# Nanobody substitutions against a thioredoxin family protein

The target was a thioredoxin family protein from Thermodesulfobacteriota.

Target sequence: MKIEVLGSGCKKCEELYENTKTALFELQKDIILEKISDVNYIAKMGVFMTPALVINGNVVSVGKSLSKDEIKTKILEYSKNE

Starting nanobody, numbered sequentially: QVQLVESGGGLVQAGGSLRLSCAASGLTVSRNEMGWFRQAPGKEREFVAAIQSSGITHYADSVKGRFTISRDNSKNTQYLQMNSLKPEDTAVYYCAALARRSSSSYDYTNYWGQGTQVTVSS

Backbone model:
Amino acid sequence: MKIEVLGSGCKKCEELYENTKTALFELQKDIILEKISDVNYIAKMGVFMTPALVINGNVVSVGKSLSKDEIKTKILEYSKNE
Amino acid sequence: QVQLVESGGGLVQAGGSLRLSCAASGLTVSRNEMGWFRQAPGKEREFVAAIQSSGITHYADSVKGRFTISRDNSKNTQYLQMNSLKPEDTAVYYCAALARRSSSSYDYTNYWGQGTQVTVSS
């Protein structure tokens, strides 16, 4: 499973990144997690409002900082679709 | 090499308090996701508390209001203050961290201490 947090330098971007780490920690998951700030990459993903959460190439949230519980739900949802 | 060493466990009567400590080496407590898990006999290991690098804390519902996670960055140590202890809190408590395997890696892994026994008698 690969998780990407898209966004650069904003408070919501940092919150989403930290909450994603907490969600992974609580789930006891070893996962590839990237923090992406390259604007060209973000645009290619079809994202025009940061931050964004991407799970296995699927954009699951745009423009907001999800809580760690919301992120846990998304991770578990997309774990089934392996 | 990452090493996490717990201390402060023991036997305590219900309603009592304990403070667990976890001294870390090979990683920086203030720069990583740090926390505590516990495992009672015959049960799966469960999340107890976490502190983010930012200082934001999270707690399992079963311990909210009774347990407090903290850290002392100068000692590279995290703590779990456990108040109003119940027999249900009896478990081996593990210090844990989520950190990258290496600075050039995108994969995160959990690092675990050896655990410290907490026994709450009624």
């Amino acid at each position: 499973m690969k998780i990407e947090v898209l966004g650069s330098g904003c408070k919501k971007c940092e919150e989403l990144y930290e909450n994603t780490k907490t969600a992974l920690f609580e789930l006891q998951k070893d996962i590839i997690l990237e923090k992406i700030s390259d604007v060209n990459y973000i645009a290619k993903m079809g994202v025009f409002m940061t931050p964004a959460l991407v799970i296995n190439g699927n954009v699951v949230s745009v423009g907001k900082s999800l809580s760690k519980d919301e992120i846990k739900t998304k991770i578990l949802e997309y774990s089934k679709n392996e | 090499q990452v090493q996490l060493v717990e201390s402060g466990g023991g036997l305590v009567q219900a309603g009592g308090s304990l403070r667990l400590s976890c001294a870390a080496s090979g990683l920086t407590v203030s720069r990583n996701e740090m926390g505590w898990f516990r495992q009672a006999p015959g049960k799966e290991r469960e999340f107890v508390a976490a502190i983010q690098s930012s200082g934001i804390t999270h707690y399992a519902d079963s311990v909210k209001g009774r347990f407090t996670i903290s850290r002392d960055n100068s000692k590279n140590t995290q703590y779990l203050q456990m108040n109003s202890l119940k027999p249900e809190d009896t478990a081996v408590y593990y210090c844990a961290a989520l950190a990258r395997r290496s600075s050039s890696s995108y994969d995160y892994t959990n690092y675990w201490g050896q655990g410290t026994q907490v026994t709450v008698s009624s």

All structures and binding effects described here came from prediction, not measurement.

## Phenylalanine in place of Gly35, lysine in place of Arg100, phenylalanine in place of Tyr108

Computed binding fell sharply from that of the starting design, the first template. Tyr108 in CDR3 had hydrogen-bonded to target Tyr17, and Arg100 had no lasting contact. Gly35 in CDR1 had grazed target Phe25, so a ring there may have caused crowding. No reliable pose emerged.

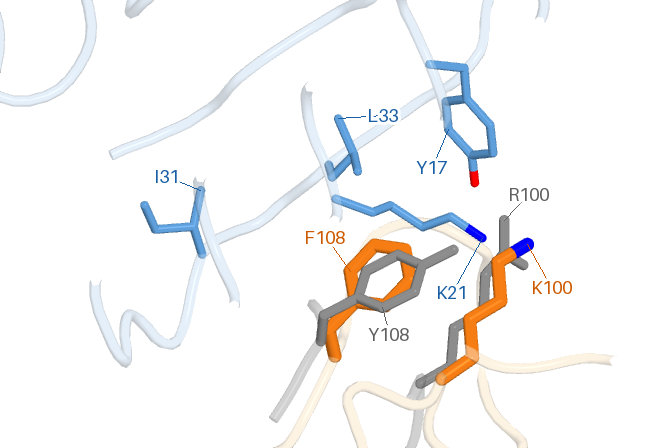
Phe108 and Lys100 overlaid on the template pose near target Tyr17 and Lys21, with old side chains gray, new ones orange and target residues blue. Dashes in these pictures mark polar contacts in a single prediction; the description keeps to bonds found in a majority of the models.

## Threonine in place of Gln52, glutamine in place of His58, lysine in place of Arg101

This variant scored far below the template and could not be placed reliably. In CDR2, Gln52 had hydrogen-bonded to target Asn19 and Thr22, which threonine may be too short to reach. His58 had rested against target Thr22 and Lys68, while Arg101 in CDR3 had formed a salt bridge with target Asp30.

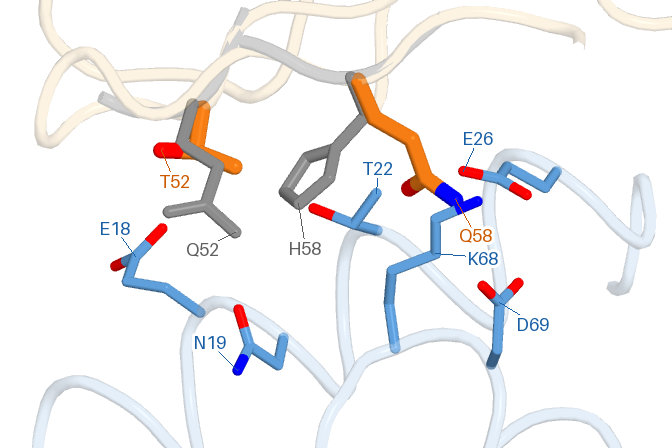
Gln58 and Thr52 overlaid on the template pose near target Asn19, Thr22 and Lys68.

## Glutamate in place of Met34, valine in place of Ala96

The calculation strongly disfavored this pair. Met34 in CDR1 had only brushed target Phe25, whereas Ala96 in CDR3 lay against it. Position 34 usually faces the nanobody core, where a charge is costly, and valine may have crowded the ring.

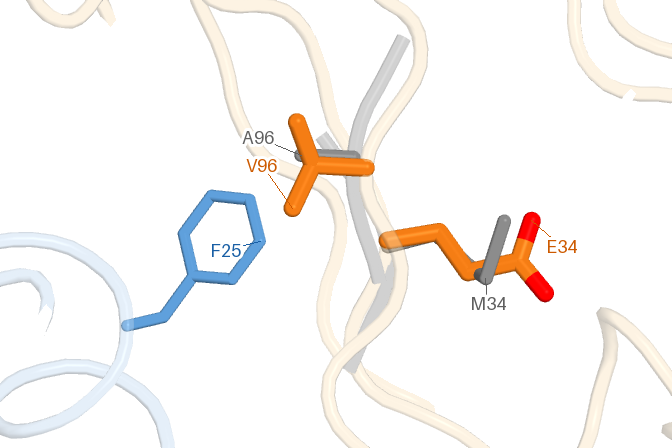
Val96 and Glu34 with target Phe25.

## Arginine in place of both Gln52 and Ser53

Predicted binding dropped steeply. Ser53 had hydrogen-bonded to target Glu18, an apparently suitable partner for arginine. However, the pose became uncertain, perhaps because the polar fit of Gln52 against the target helix was lost.

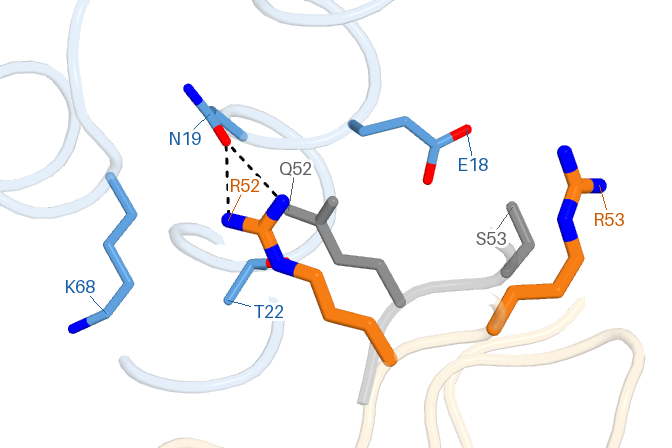
Arg52 and Arg53 near target Glu18, Asn19 and Thr22.

## Leucine in place of Tyr106, serine in place of Tyr108, aspartate in place of Asn110

These CDR3 substitutions were predicted to be very harmful. The backbones of Tyr106 and Tyr108 had paired with the target strand at Leu33 and Ile31. Serine removed a ring that had covered target Leu33, and aspartate risked repulsion from target Asp30, which Asn110 had contacted.

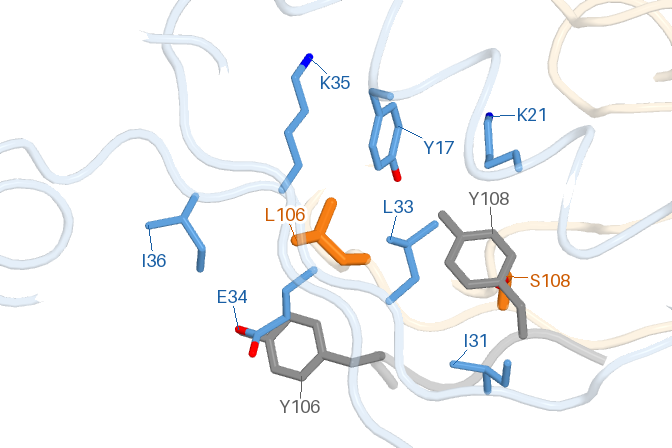
Ser108 and Leu106 overlaid on the template pose near target Ile31, Leu33 and Glu34.

## Isoleucine in place of Ala50, arginine in place of both Tyr106 and Tyr108

The variant scored below the template, without a dependable pose. Ala50 in CDR2 had touched target Phe25, possibly leaving little room for isoleucine. Arg108 also brought positive charge to where tyrosine had lain against target Lys21.

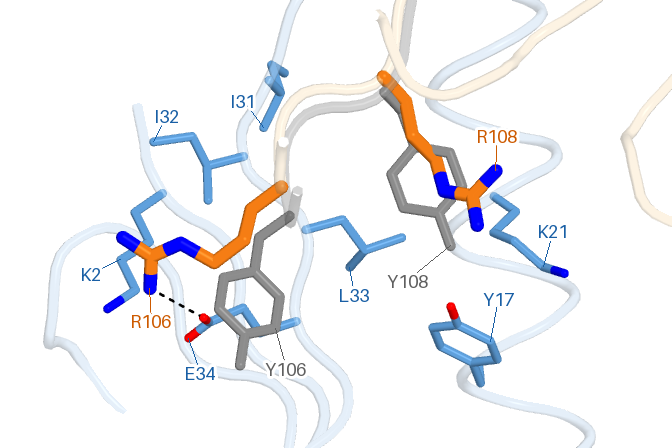
Arg108 and Arg106 near target Lys21, Leu33 and Glu34.

## Glycine in place of Glu33, glutamate in place of Leu98

Computed binding went down substantially. Glu33 in CDR1 and Leu98 in CDR3 had both leaned on target Phe25. Glycine offered no side chain and glutamate a charged one, probably leaving that ring poorly covered.

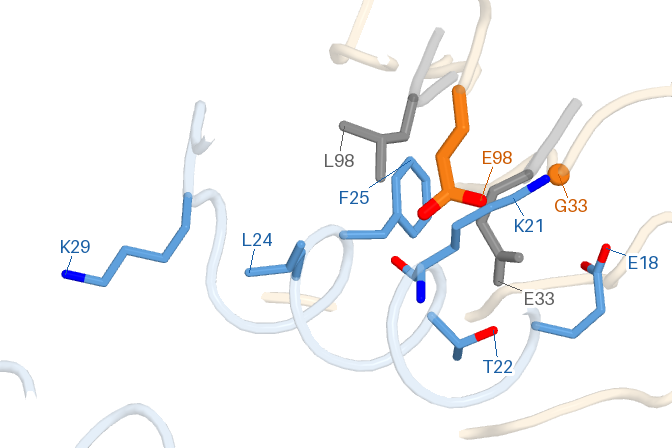
Glu98 and Gly33 near target Lys21, Thr22 and Phe25.

## Isoleucine in place of Glu33, leucine in place of Gly35

This pair was heavily disfavored. Isoleucine removed an acid near target Glu18, along with its hydrogen bond to target Thr22. Leucine added bulk beside target Phe25, another possible case of crowding at position 35, though no trustworthy pose was available to confirm it.

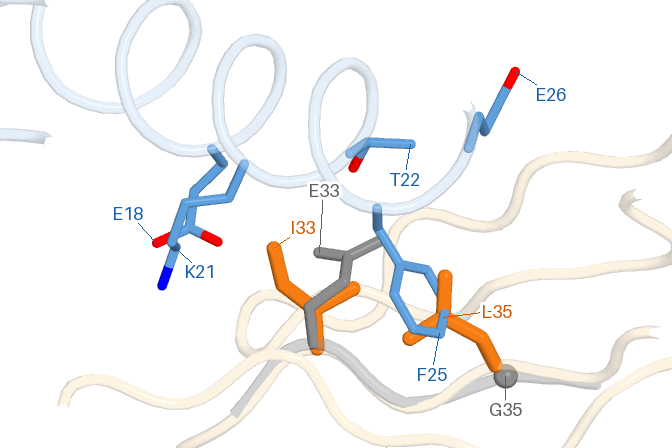
Ile33 and Leu35 overlaid on the template pose near target Glu18, Thr22 and Phe25.

## Phenylalanine in place of Leu98, aspartate in place of Tyr108

The result ranked far below the template. Phenylalanine kept position 98 hydrophobic beside target Lys21 and Phe25. Aspartate, however, replaced the ring over target Leu33 with a small charged group, a plausible reason that no clear pose formed.

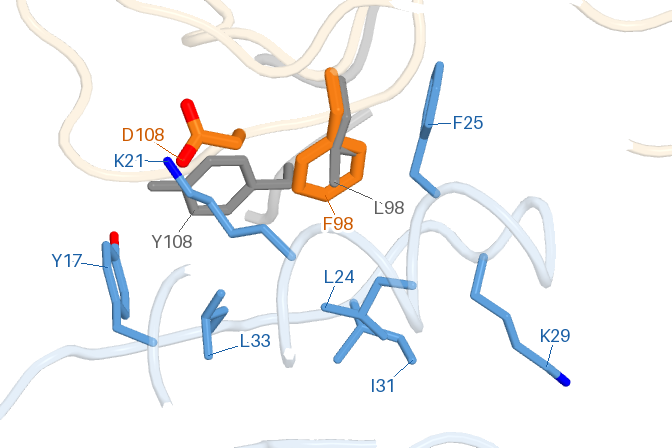
Asp108 and Phe98 overlaid on the template pose near target Lys21, Phe25 and Leu33.

## Histidine in place of Gln52, methionine in place of Ala96

The calculation judged these substitutions very harmful. Histidine may not have reproduced the hydrogen bonds from Gln52 to the target helix, and methionine may have overfilled the space beside target Phe25.

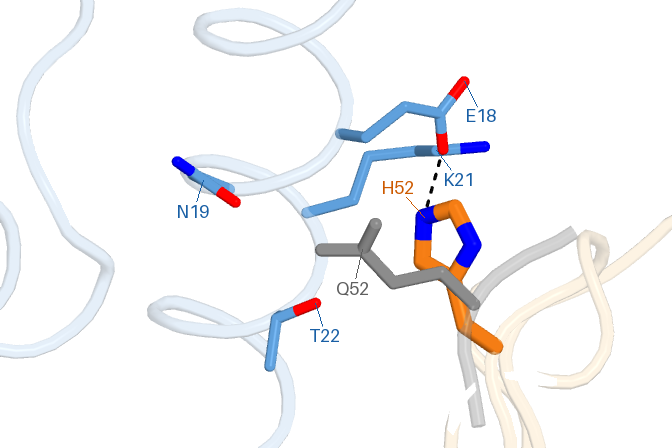
His52 near target Glu18, Asn19 and Thr22.

## Proline in place of Glu33, asparagine in place of Tyr106

Computed binding went up, and this variant became the template. Pro33 lay against target Lys21 and Phe25, giving up a hydrogen bond to Thr22 but probably relieving repulsion from Glu18. Asn106 kept the backbone pairing with target Leu33 and the contact with target Glu34. Elsewhere, Asn110 gained a hydrogen bond to the target Phe25 backbone, while Arg45 lost its backbone bond to target Gln28. Neither substitution was tested alone.

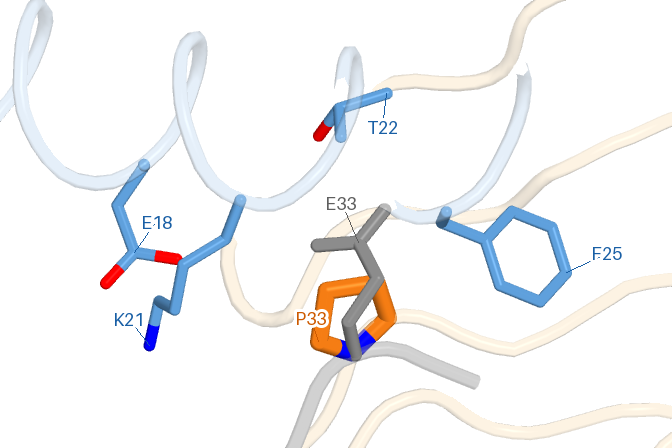
Pro33 near target Glu18, Lys21, Thr22 and Phe25.

## Arginine in place of Gly35, leucine in place of Ala97, leucine in place of Tyr108

This variant fell far below the new template. Gly35 and Ala97 had only skimmed target Phe25, and their larger replacements may not have fitted. Leucine also removed the aromatic ring at position 108.

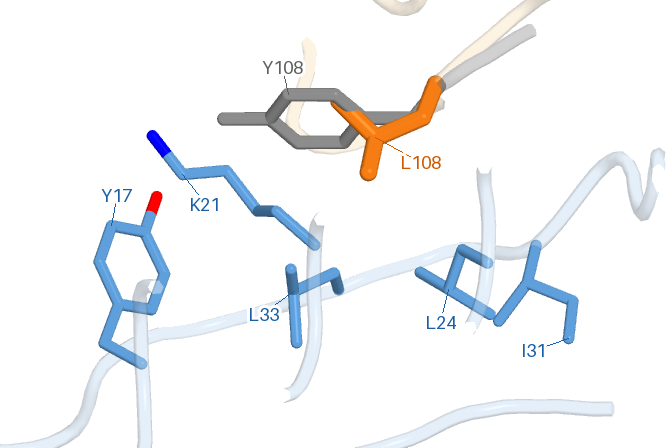
Leu108 overlaid on the template pose near target Tyr17, Ile31 and Leu33.

## Tyrosine in place of Arg101, phenylalanine in place of Tyr108

A large loss of binding was predicted, and the pose was unresolved. Tyrosine could not replace the salt bridge from Arg101 to target Asp30, which may have mattered more than losing the hydroxyl that bonded to target Tyr17.

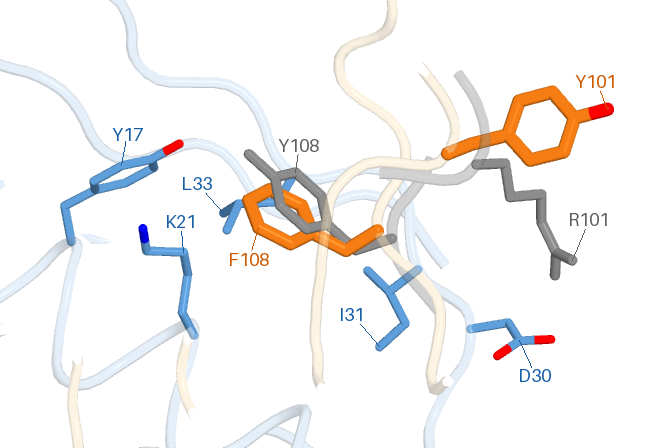
Phe108 and Tyr101 overlaid on the template pose near target Tyr17, Asp30 and Leu33.

## Tryptophan in place of Leu98, aspartate in place of Asn110

The pair scored well below the template. Leu98 had nestled against target Lys21, Leu24 and Phe25, where tryptophan may be too large. Aspartate lacked the amide donor with which Asn110 had probably bonded to the target Phe25 backbone.

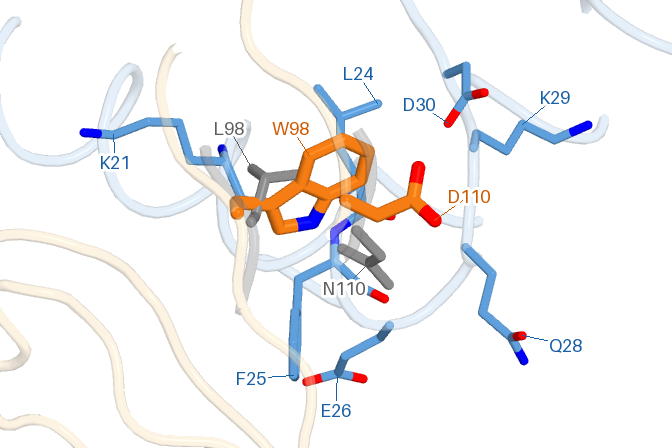
Trp98 and Asp110 overlaid on the template pose near target Leu24, Phe25 and Asp30.

## Isoleucine in place of Pro33, lysine in place of Ser53, tyrosine in place of His58

The calculation favored this combination, which became the template. Ile33 added target Thr22 to the Lys21 and Phe25 contacts of proline. Lys53 formed a salt bridge with target Glu18, which serine had hardly reached, and Tyr58 spanned target Thr22 and Lys68, where histidine had touched only Lys68. The individual contributions were not separated, but the earlier loss with Ile33 now looked more attributable to Leu35.

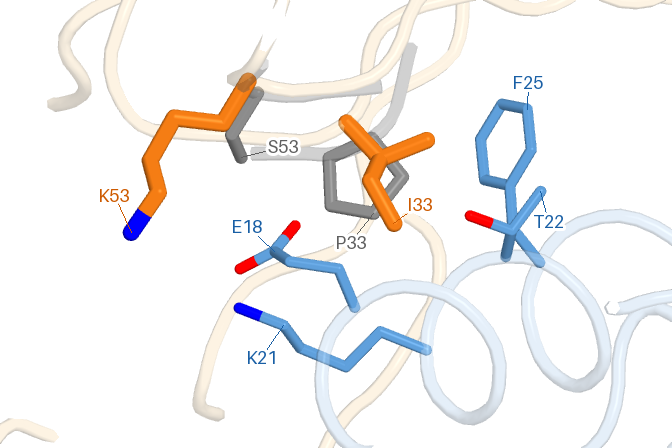
Ile33 and Lys53 near target Glu18, Lys21, Thr22 and Phe25.

## Glycine in place of Leu98, leucine in place of Asn106

Computed binding declined steeply. Glycine removed the side chain that had covered target Lys21 and Phe25, and leucine put a nonpolar group beside target Glu34. Either could have unsettled the pose.

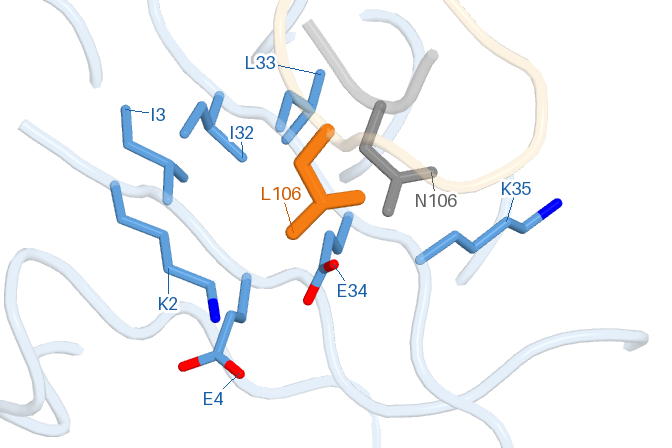
Leu106 overlaid on the template pose near target Ile32, Leu33 and Glu34.

## Phenylalanine in place of both Leu98 and Tyr108

Together these were predicted to be helpful, and both were kept. Phe98 added target Leu24 to the Lys21 and Phe25 contacts of leucine, plausibly filling that patch better. Phe108 lost target Tyr17 and Lys21 but stayed against Leu33 and paired with the Ile31 backbone. The Lys53 salt bridge also disappeared. Each phenylalanine had appeared in disfavored variants, suggesting that the accompanying substitutions or the earlier templates caused those losses.

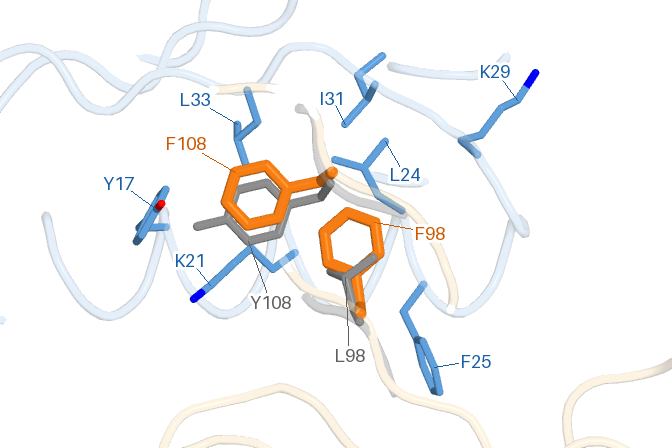
Phe108 and Phe98 near target Lys21, Leu24, Phe25, Ile31 and Leu33.

## The final design and what the predictions favor

The last variant was the best overall, scoring far above the start with a confidently modelled interface. It carried Ile33, Lys53, Tyr58, Phe98, Asn106 and Phe108.

Final sequence: QVQLVESGGGLVQAGGSLRLSCAASGLTVSRNIMGWFRQAPGKEREFVAAIQKSGITYYADSVKGRFTISRDNSKNTQYLQMNSLKPEDTAVYYCAAFARRSSSSNDFTNYWGQGTQVTVSS

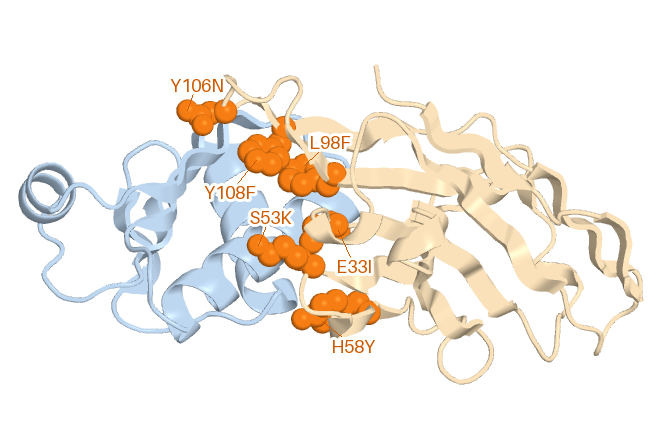
The final complex, with the target pale blue, the binder pale orange and side chains differing from the start as orange spheres.

The predictions favored a hydrophobic cradle for target Phe25, built from binder Ile33, Phe98, framework Phe37 and Phe47, and the small Ala50 and Ala96. Along the target strand, they favored backbone pairing through a polar Asn106 and an aromatic residue at 108, whose hydroxyl was dispensable. Polar contacts completed the interface: Gln52 with target Asn19 and Thr22, Arg45 with target Gln28, Arg101 and Thr109 with target Asp30, and Asn110 with the target Phe25 backbone. Tyr58 covered target Thr22 and Lys68.

Disfavored variants included those with larger residues at binder positions 35, 50, 96 or 97, acids at 34, 98, 108 or 110, glycine or tryptophan at 98, and replacements for Gln52 or Arg101. Because every variant combined substitutions, these patterns remain inferences about what to avoid.